Engineer: A lysine on a strand of the target, a type VII secretion protein from Streptococcus, sits within reach of all three CDR loops of our nanobody. The target sequence, possibly a single domain, is: MKIITVGIKWREQIYDLKLPTQVSFKRVKELICESFSMMNQELPSHFDLQVTNKSIVFYDDDQIADFPLGNGDQLEIVGRKK

The starting nanobody, numbered sequentially rather than by an antibody scheme, is: QVQLQESGGGLVQAGGSLRLSCAASGRTFNINLTGWFRQAPGKEREFVAAIFLRLGTTNYADSVKGRFTISRDNAKNTVYLQMNSLKPEDTAVYYCAADLIFPRSGDFDYWGQGTQVTVSS

Structure prediction before any mutation:
């Protein structure tokens, strides 16, 4: 699968976003930040993405295609508190 | 919001080349990806190629890999589909489509009118 549509959850709202699967997690976070900036919403400067009902941990240089992430999965933006 | 205008279609011999253009106008800043789809008579519309305008990543259907190239010219708000080594089975109406950055549905948000590509043997 080369293009997937995922739900991005932030502050009780879910937004659909199309992503290429051959992309690093760092670049996905950059796209998400840019997308929310266009809606005049500022995200935490450091955040993680938590995949609903899946035990997935992303590091910045991980490729999305290497994980079981697909159409309809939900990613929640979680700010780092420490 | 966004208007899309295709151009560059026509009649070409098998083995030949065509370059399709998709000019975007309106709120083009909000486009996440632009893609090409095609539909032959009596068939369902199928994905051909897409480019993520901010990420730069390109995606192709297996049937066109190595023959078609999608590219962009940000100064002109235009996306191109270079189609080489054309085959009769490439004959279809080609549609440009754009998907916006939030909010959106699961389908592409805007579509052009289509441009006919006919490849003769």
């Amino acid at each position: 699968m080369k293009i997937i549509t995922v739900g991005i959850k932030w502050r009780e709202q879910i937004y659909d976003l199309k992503l290429p699967t051959q992309v690093s997690f760092k670049r996905v976070k950059e796209l998400i930040c840019e997308s929310f900036s266009m809606m005049n919403q500022e995200l935490p400067s450091h955040f993680d993405l938590q995949v609903t009902n899946k035990s997935i941990v992303f590091y910045d240089d991980d490729q999305i295609a290497d994980f079981p992430l697909g159409n309809g999965d939900q990613l929640e933006i979680v700010g780092r508190k420490k | 919001q966004v208007q899309l205008q295709e151009s560059g279609g026509g009649l070409v011999q098998a083995g030949g080349s065509l370059r399709l253009s998709c000019a975007a106008s309106g709120r083009t800043f909000n486009i996440n990806l632009t893609g090409w789809f095609r539909q032959a008579p009596g068939k369902e519309r199928e994905f051909v190629a897409a480019i993520f305008l901010r990420l730069g990543t390109t995606n192709y259907a297996d049937s066109v890999k190595g023959r078609f190239t999608i590219s962009r010219d940000n100064a002109k708000n235009t996306v191109y589909l270079q189609m080489n080594s054309l085959k009769p089975e490439d004959t279809a109406v080609y549609y440009c489509a754009a998907d916006l950055i939030f909010p959106r549905s699961g389908d592409f948000d805007y579509w052009g009118q289509g441009t006919q590509v006919t490849v003769s043997s």

How do they fit together?

Analyst: All structures and outcomes here are model predictions, plausible but unverified by measurement. The lysine is the target's K18, met by the binder's N32, L33, F52, D99, G106 and F108. The site spans the target's strands, including I3 and Y15 to P20, and a helical surface from R27 to M39. The starting design is our first reference, and any variant that outranks the reference takes its place.

Engineer: The first trial is F52→Y, in the binder's CDR2. What happens?

Analyst: It ranks far worse. F52 lies against the target's I3, K18, L19 and P20, and with tyrosine the model finds no reliable complex. The added hydroxyl may be hard to accommodate on this largely nonpolar patch.

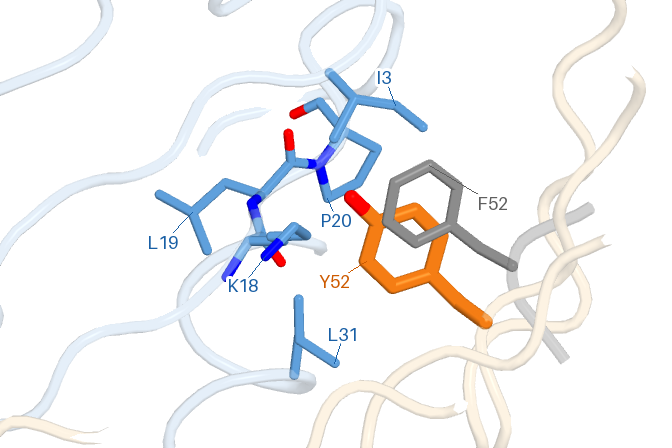
F52→Y near the target's I3, K18, L19 and P20, with the old side chain gray, the new one orange and target residues blue. Dashes in these pictures mark polar contacts in a single prediction; the text counts only contacts that most of the models share.

Engineer: What about R54→F + L55→D, in the same loop?

Analyst: The pair is predicted to be strongly deleterious. R54 forms a salt bridge with the target's E34 and touches L31 and M38, while L55 rests against P20, R27 and L31. The variant has no trustworthy placement. A carboxylate may suit the leucine's site poorly, but the two effects cannot be separated.

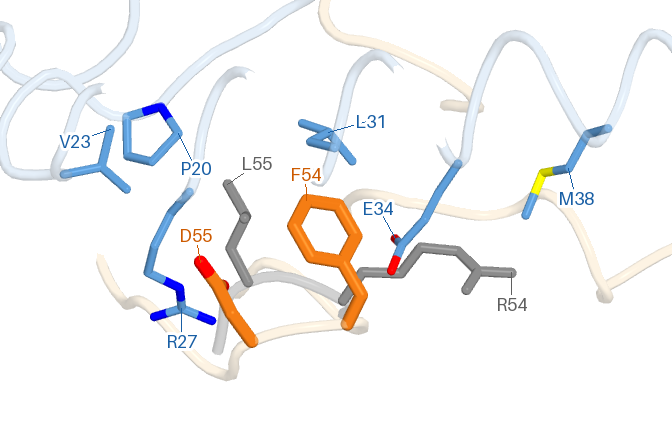
R54→F + L55→D laid onto the earlier pose, near the target's P20, R27, L31, E34 and M38.

Engineer: How does F52→N fare?

Analyst: It gives a much poorer predicted binder, with no dependable pose. A small polar amide probably cannot replace the ring's broad contact with the target's I3 and K18 to P20.

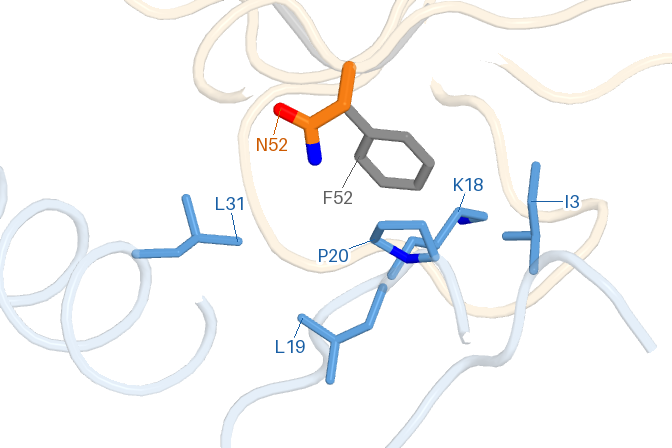
F52→N laid onto the earlier pose, near the target's I3, K18, L19 and P20.

Engineer: Next is N59→Q + F108→E, in CDR2 and CDR3.

Analyst: That ranks far worse. In the reference, N59 touches the target's I3 and F108 lies against K18, but the variant cannot be placed with confidence. Glutamate might seem a natural partner for lysine, yet this pair gives no support to that idea.

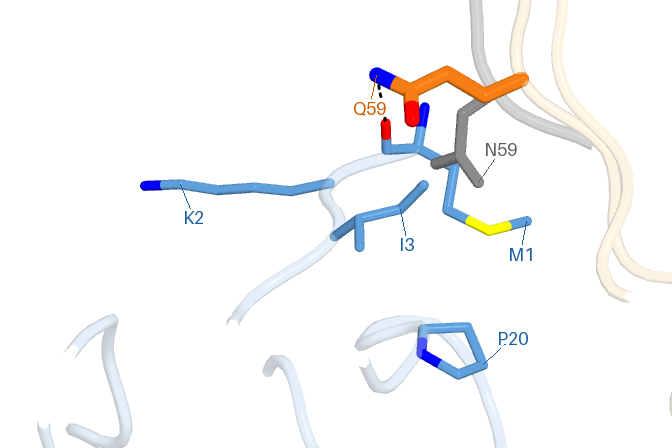
N59→Q near the target's M1, K2, I3 and P20.

Engineer: And F52→L + G106→S?

Analyst: The combination is predicted to be highly deleterious, leaving the docking uncertain. Leucine keeps position 52 hydrophobic but lacks the flat ring. Serine may restrict the CDR3 backbone where G106 hydrogen-bonds to the target's K18. Either could be responsible.

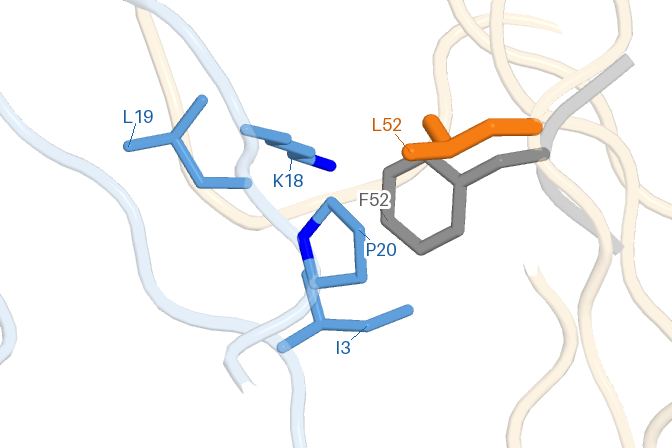
F52→L near the target's I3, K18, L19 and P20.

Engineer: What does N32→D do in CDR1?

Analyst: It makes a better predicted binder and becomes the reference. N32 hydrogen-bonds to the backbone of the target's K18, whereas D32 has no consistent target contact. Elsewhere, the binder's R54 gains a hydrogen bond to S35 and leaves M38, and L55 loses its backbone bond to R27. These contacts do not clearly explain the gain.

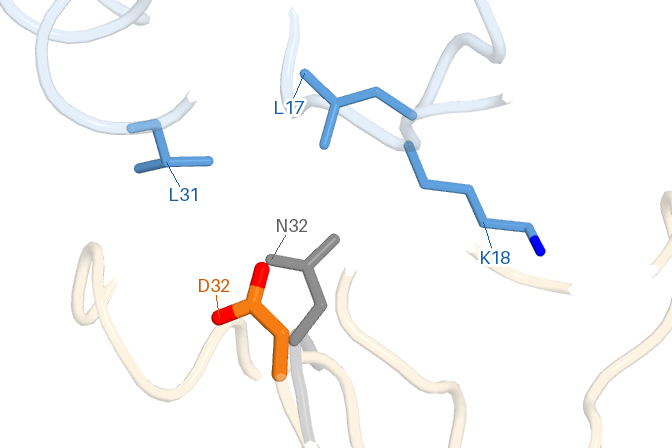
N32→D near the target's L17, K18 and L31.

Engineer: Then L55→I + I101→V, in CDR2 and CDR3?

Analyst: This ranks worse than the new reference. L55 spans the target's P20, V23, R27 and L31. Isoleucine keeps only L31 as a packing partner, though its backbone bonds to R27. V101 meets S35 and M38 just as I101 does, which suggests that the altered branching at 55 is the problem.

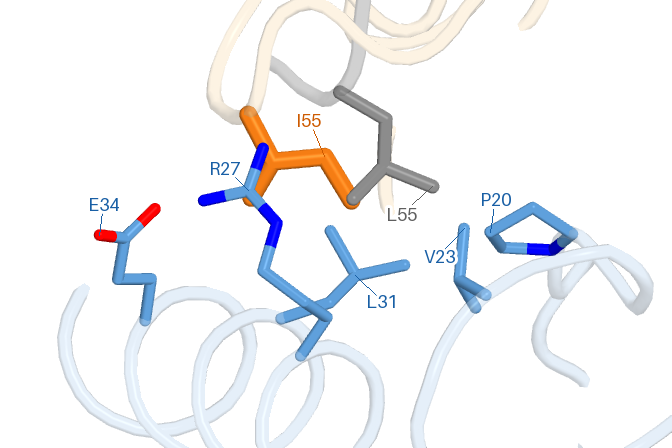
L55→I near the target's P20, V23, R27 and L31.

Engineer: What about I101→V alone?

Analyst: It is predicted to be neutral, so the reference stays. Valine still reaches the target's S35 and M38, although the binder's R54 loses a backbone bond to R27. That strengthens the case against isoleucine at 55 in the previous trial.

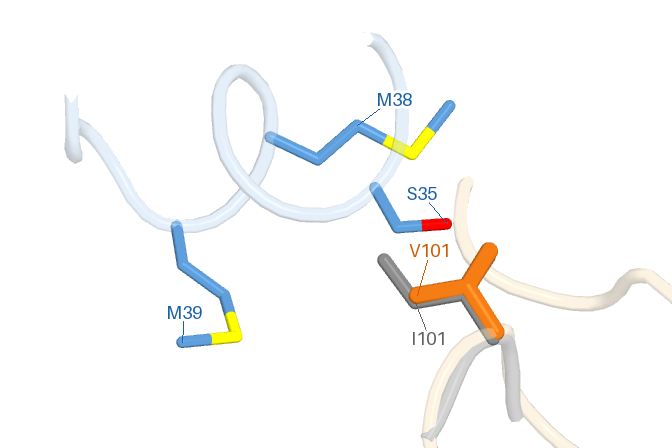
I101→V near the target's S35, M38 and M39.

Engineer: How about N30→S + D99→A, in CDR1 and CDR3?

Analyst: The variant ranks about the same and is not carried forward. N30 only grazes the target's M38, and serine makes no lasting contact. D99 gives up its salt bridge to K18, but alanine still touches the lysine. The charge pair therefore looks dispensable, at least alongside S30.

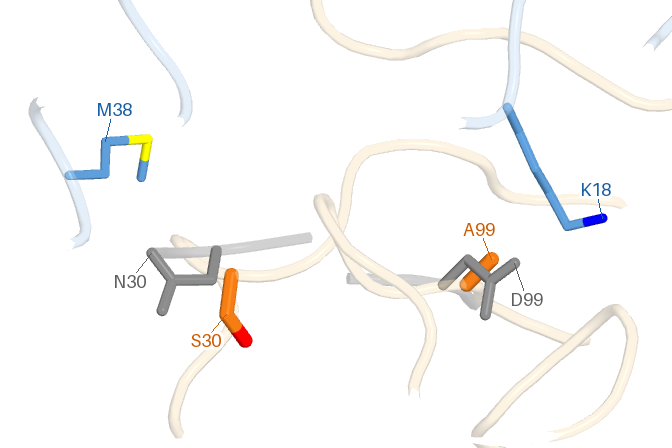
N30→S + D99→A near the target's K18 and M38.

Engineer: Now L33→T + T57→I, in CDR1 and CDR2.

Analyst: This is a much poorer predicted binder. L33 lies against the target's K18, which threonine hardly reaches. I57 keeps the contact with P20 and adds R27, but the binder's L55 loses P20, while F47 and A50 meet I3. The interface seems to shift, perhaps because position 33 no longer supports the lysine's hydrocarbon stem, though neither replacement is isolated.

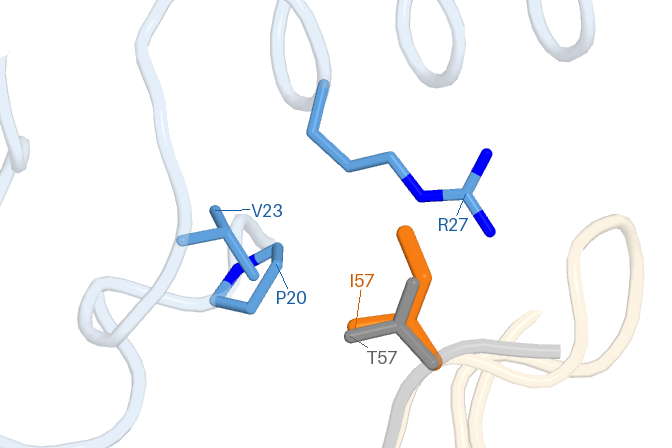
T57→I with the old binder laid onto the new pose, near the target's P20, V23 and R27.

Engineer: What comes of F29→E + F52→H, in those same loops?

Analyst: It ranks far worse, and no credible complex emerges. F29 only brushes the target's M38 in the reference, whereas F52 covers I3, K18, L19 and P20. Given the earlier results at 52, the smaller, polar histidine ring is the likelier cause.

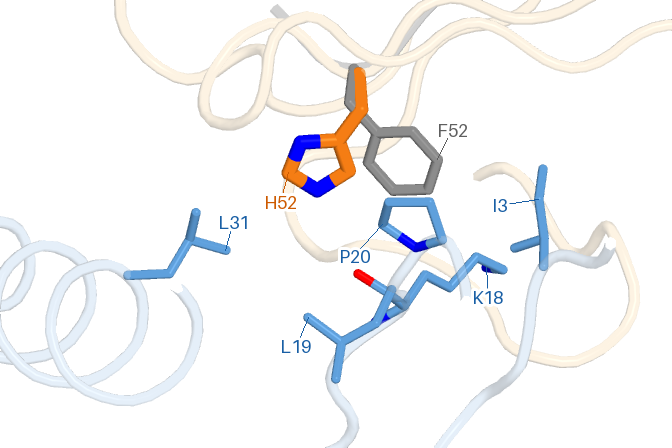
F52→H laid onto the earlier pose, near the target's I3, K18, L19 and P20.

Engineer: And F29→V + I101→H?

Analyst: Together they are predicted to be deleterious. Position 29 remains marginal against the target's M38. H101 keeps S35 and M38, adds E34 and hydrogen-bonds to S35, while the binder's R54 loses its own bond to S35 and its contact with L31. Histidine may be competing with the arginine, so a new hydrogen bond need not be a net gain.

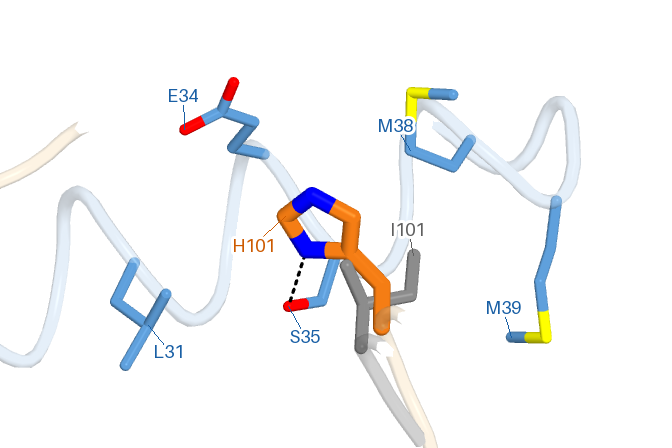
I101→H near the target's L31, E34, S35 and M38.

Engineer: What about R54→I + P103→S, in CDR2 and CDR3?

Analyst: This ranks better and becomes the reference. R54 has a salt bridge to the target's E34 and hydrogen bonds to R27, L31 and S35. Isoleucine trades these for nonpolar contact with L31, E34 and M38, and the binder's L55 regains its backbone bond to R27. S103 touches D16 more lightly than proline does. The helix plausibly suits a compact hydrophobic group that costs little to take out of water, but serine may share the credit.

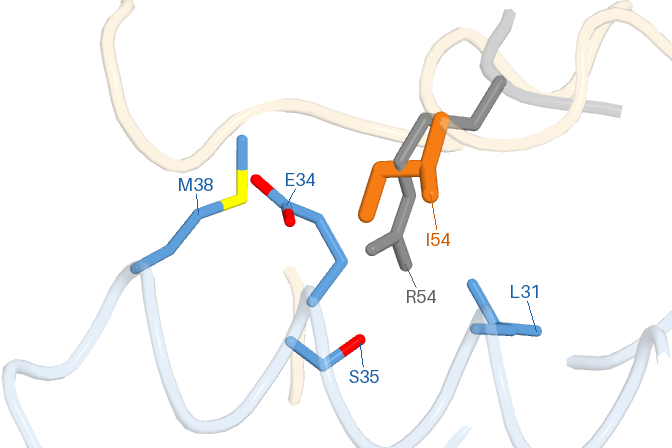
R54→I near the target's L31, E34, S35 and M38.

Engineer: Next is N30→I + L33→W, both in CDR1.

Analyst: The result is a far poorer predicted binder, with no well-defined placement. N30 merely skims the target's M38 and M39, while L33 now fits against both I3 and K18. Tryptophan may be too bulky there, although I30 cannot be ruled out.

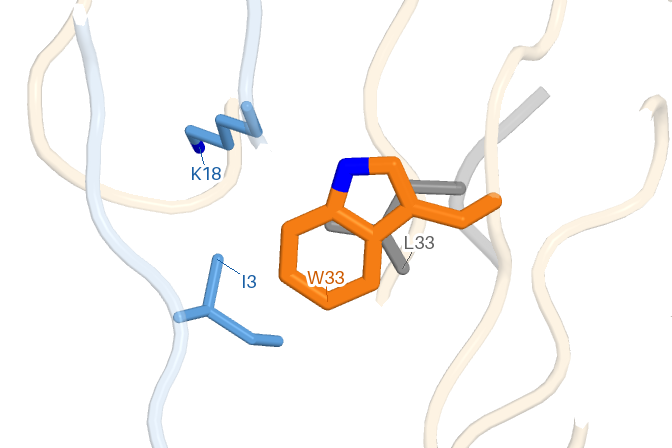
L33→W near the target's I3 and K18.

Engineer: How does L33→F + F102→I do?

Analyst: It is predicted to be strongly deleterious. F33 keeps the target's K18 but loses I3. In CDR3, I102 touches the same Y15, L17, S35, F36 and M39 as F102. Having the same neighbors does not guarantee the same fit, and isoleucine may underfill this hollow between strand and helix. The blame could lie at either position.

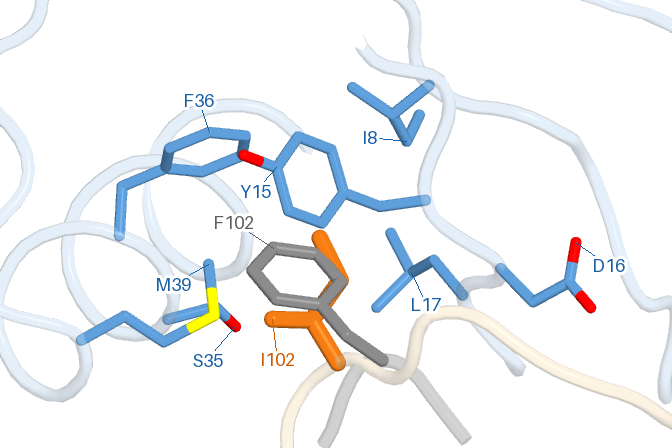
F102→I near the target's Y15, L17, S35, F36 and M39.

Engineer: And L55→F + I101→V?

Analyst: That ranks far worse. F55 adds the target's L19 and V23 to the leucine's partners but loses the backbone bond to R27. V101 gains L31 and loses M38 and M39, and the binder's I54 leaves E34 and M38. Since valine is tolerated in an earlier reference, I suspect that the larger ring pushes the loops out of position on the helix.

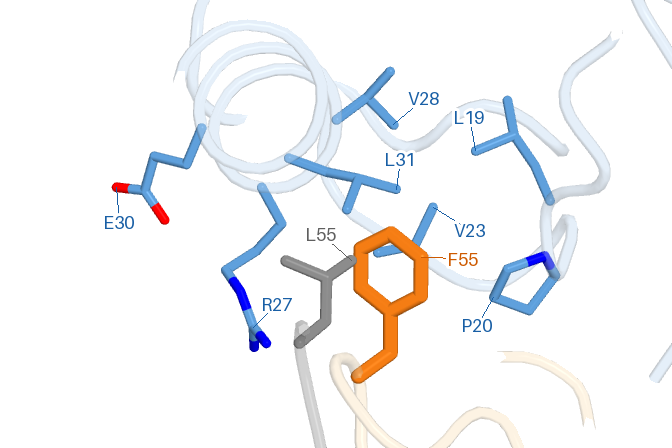
L55→F near the target's L19, P20, V23, R27 and L31.

Engineer: What does I54→S do?

Analyst: On its own, it makes a much poorer predicted binder. Isoleucine covers the target's L31, E34 and M38, whereas serine only grazes R27 and L31. The binder's L55 also loses L31 and its bond to R27, and I101 loses M38. Bulk at 54 apparently helps seat the neighboring side chains too.

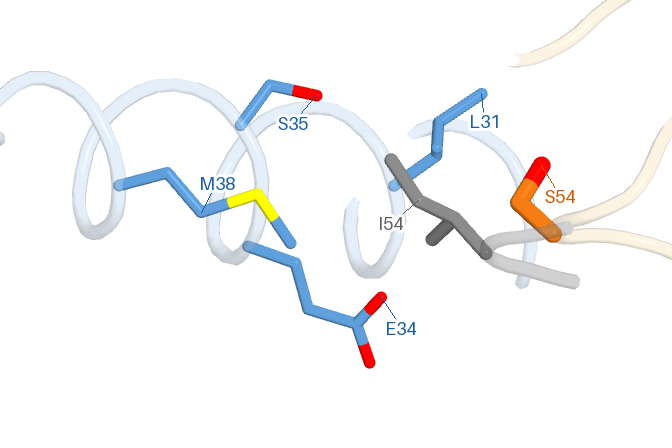
I54→S near the target's L31, E34, S35 and M38.

Engineer: How about I54→L + F102→Y?

Analyst: The pair is predicted to be highly deleterious, and the model settles on no reliable arrangement. Leucine changes the shape presented to the target's L31, E34 and M38. Tyrosine brings a hydroxyl to the mostly nonpolar hollow around L17, F36 and M39. Both look conservative, and either could spoil a close fit.

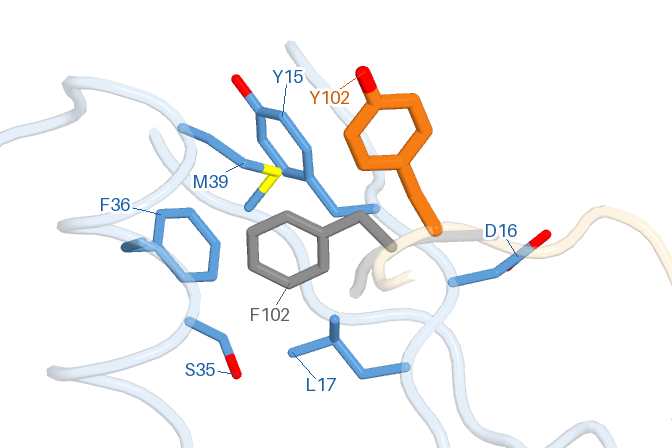
F102→Y near the target's Y15, L17, S35, F36 and M39.

Engineer: And L100→R + S105→A, both in CDR3?

Analyst: This variant ranks better and becomes the reference. Neither leucine nor arginine at 100 makes steady contact with the target. Position 105 moves from a faint touch on K18 to a faint touch on D16, and the binder's D99 keeps its salt bridge to K18 while losing its packing there. The contacts leave the improvement unexplained.

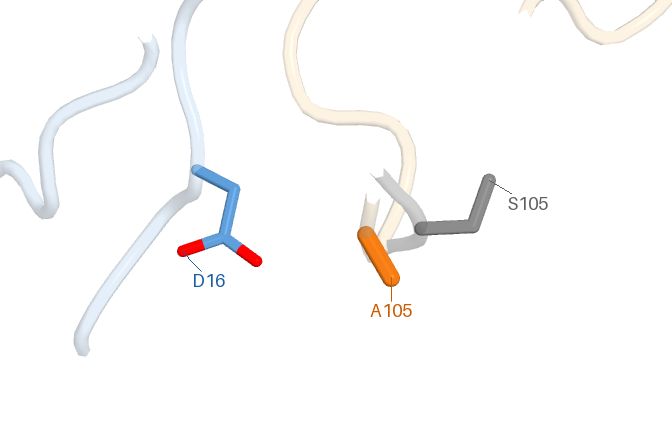
S105→A near the target's D16.

Engineer: Which design comes out best overall?

Analyst: The one carrying N32→D + R54→I + L100→R + P103→S + S105→A. It ranks far better than the start and has a confidently predicted interface. Its sequence is: QVQLQESGGGLVQAGGSLRLSCAASGRTFNIDLTGWFRQAPGKEREFVAAIFLILGTTNYADSVKGRFTISRDNAKNTVYLQMNSLKPEDTAVYYCAADRIFSRAGDFDYWGQGTQVTVSS

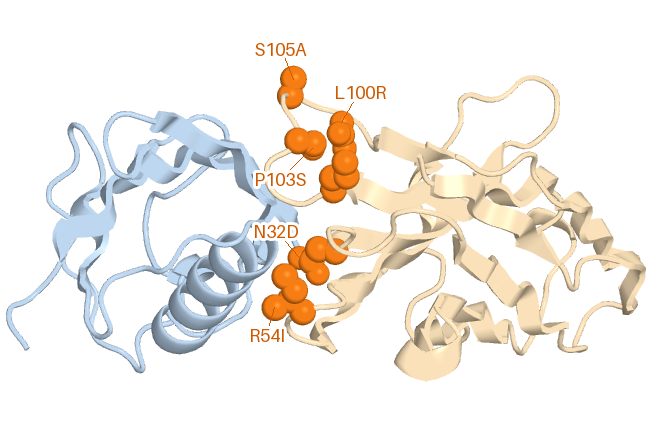
The final complex, with the target pale blue, the binder pale orange and side chains that differ from the start shown as orange spheres.

Engineer: So what does this target want from a binder?

Analyst: The predictions favor well-fitted hydrophobic side chains across both strand and helix. The binder's F52 covers the target's I3 and K18 to P20, with L33 beside it against I3 and K18. F102 sits among Y15, L17, S35, F36 and M39, and its backbone bonds to that of D16. Along the helix, the favored set is isoleucine at 54 against L31, E34 and M38, leucine at 55 against P20, R27 and L31, and a branched nonpolar residue at 101 against S35 and M38.

Salt bridges seem to matter less, since variants lacking the one to E34 or to K18 can hold their rank or improve. D32, R100, S103 and A105 belong to the favored design despite making little direct contact. The predictions argue most clearly against replacing F52, even with tyrosine, and against shrinking 54 to serine. On the weaker evidence of paired replacements, they also favor avoiding changes in size, shape or polarity at 33, 55 and 102, and histidine at 101.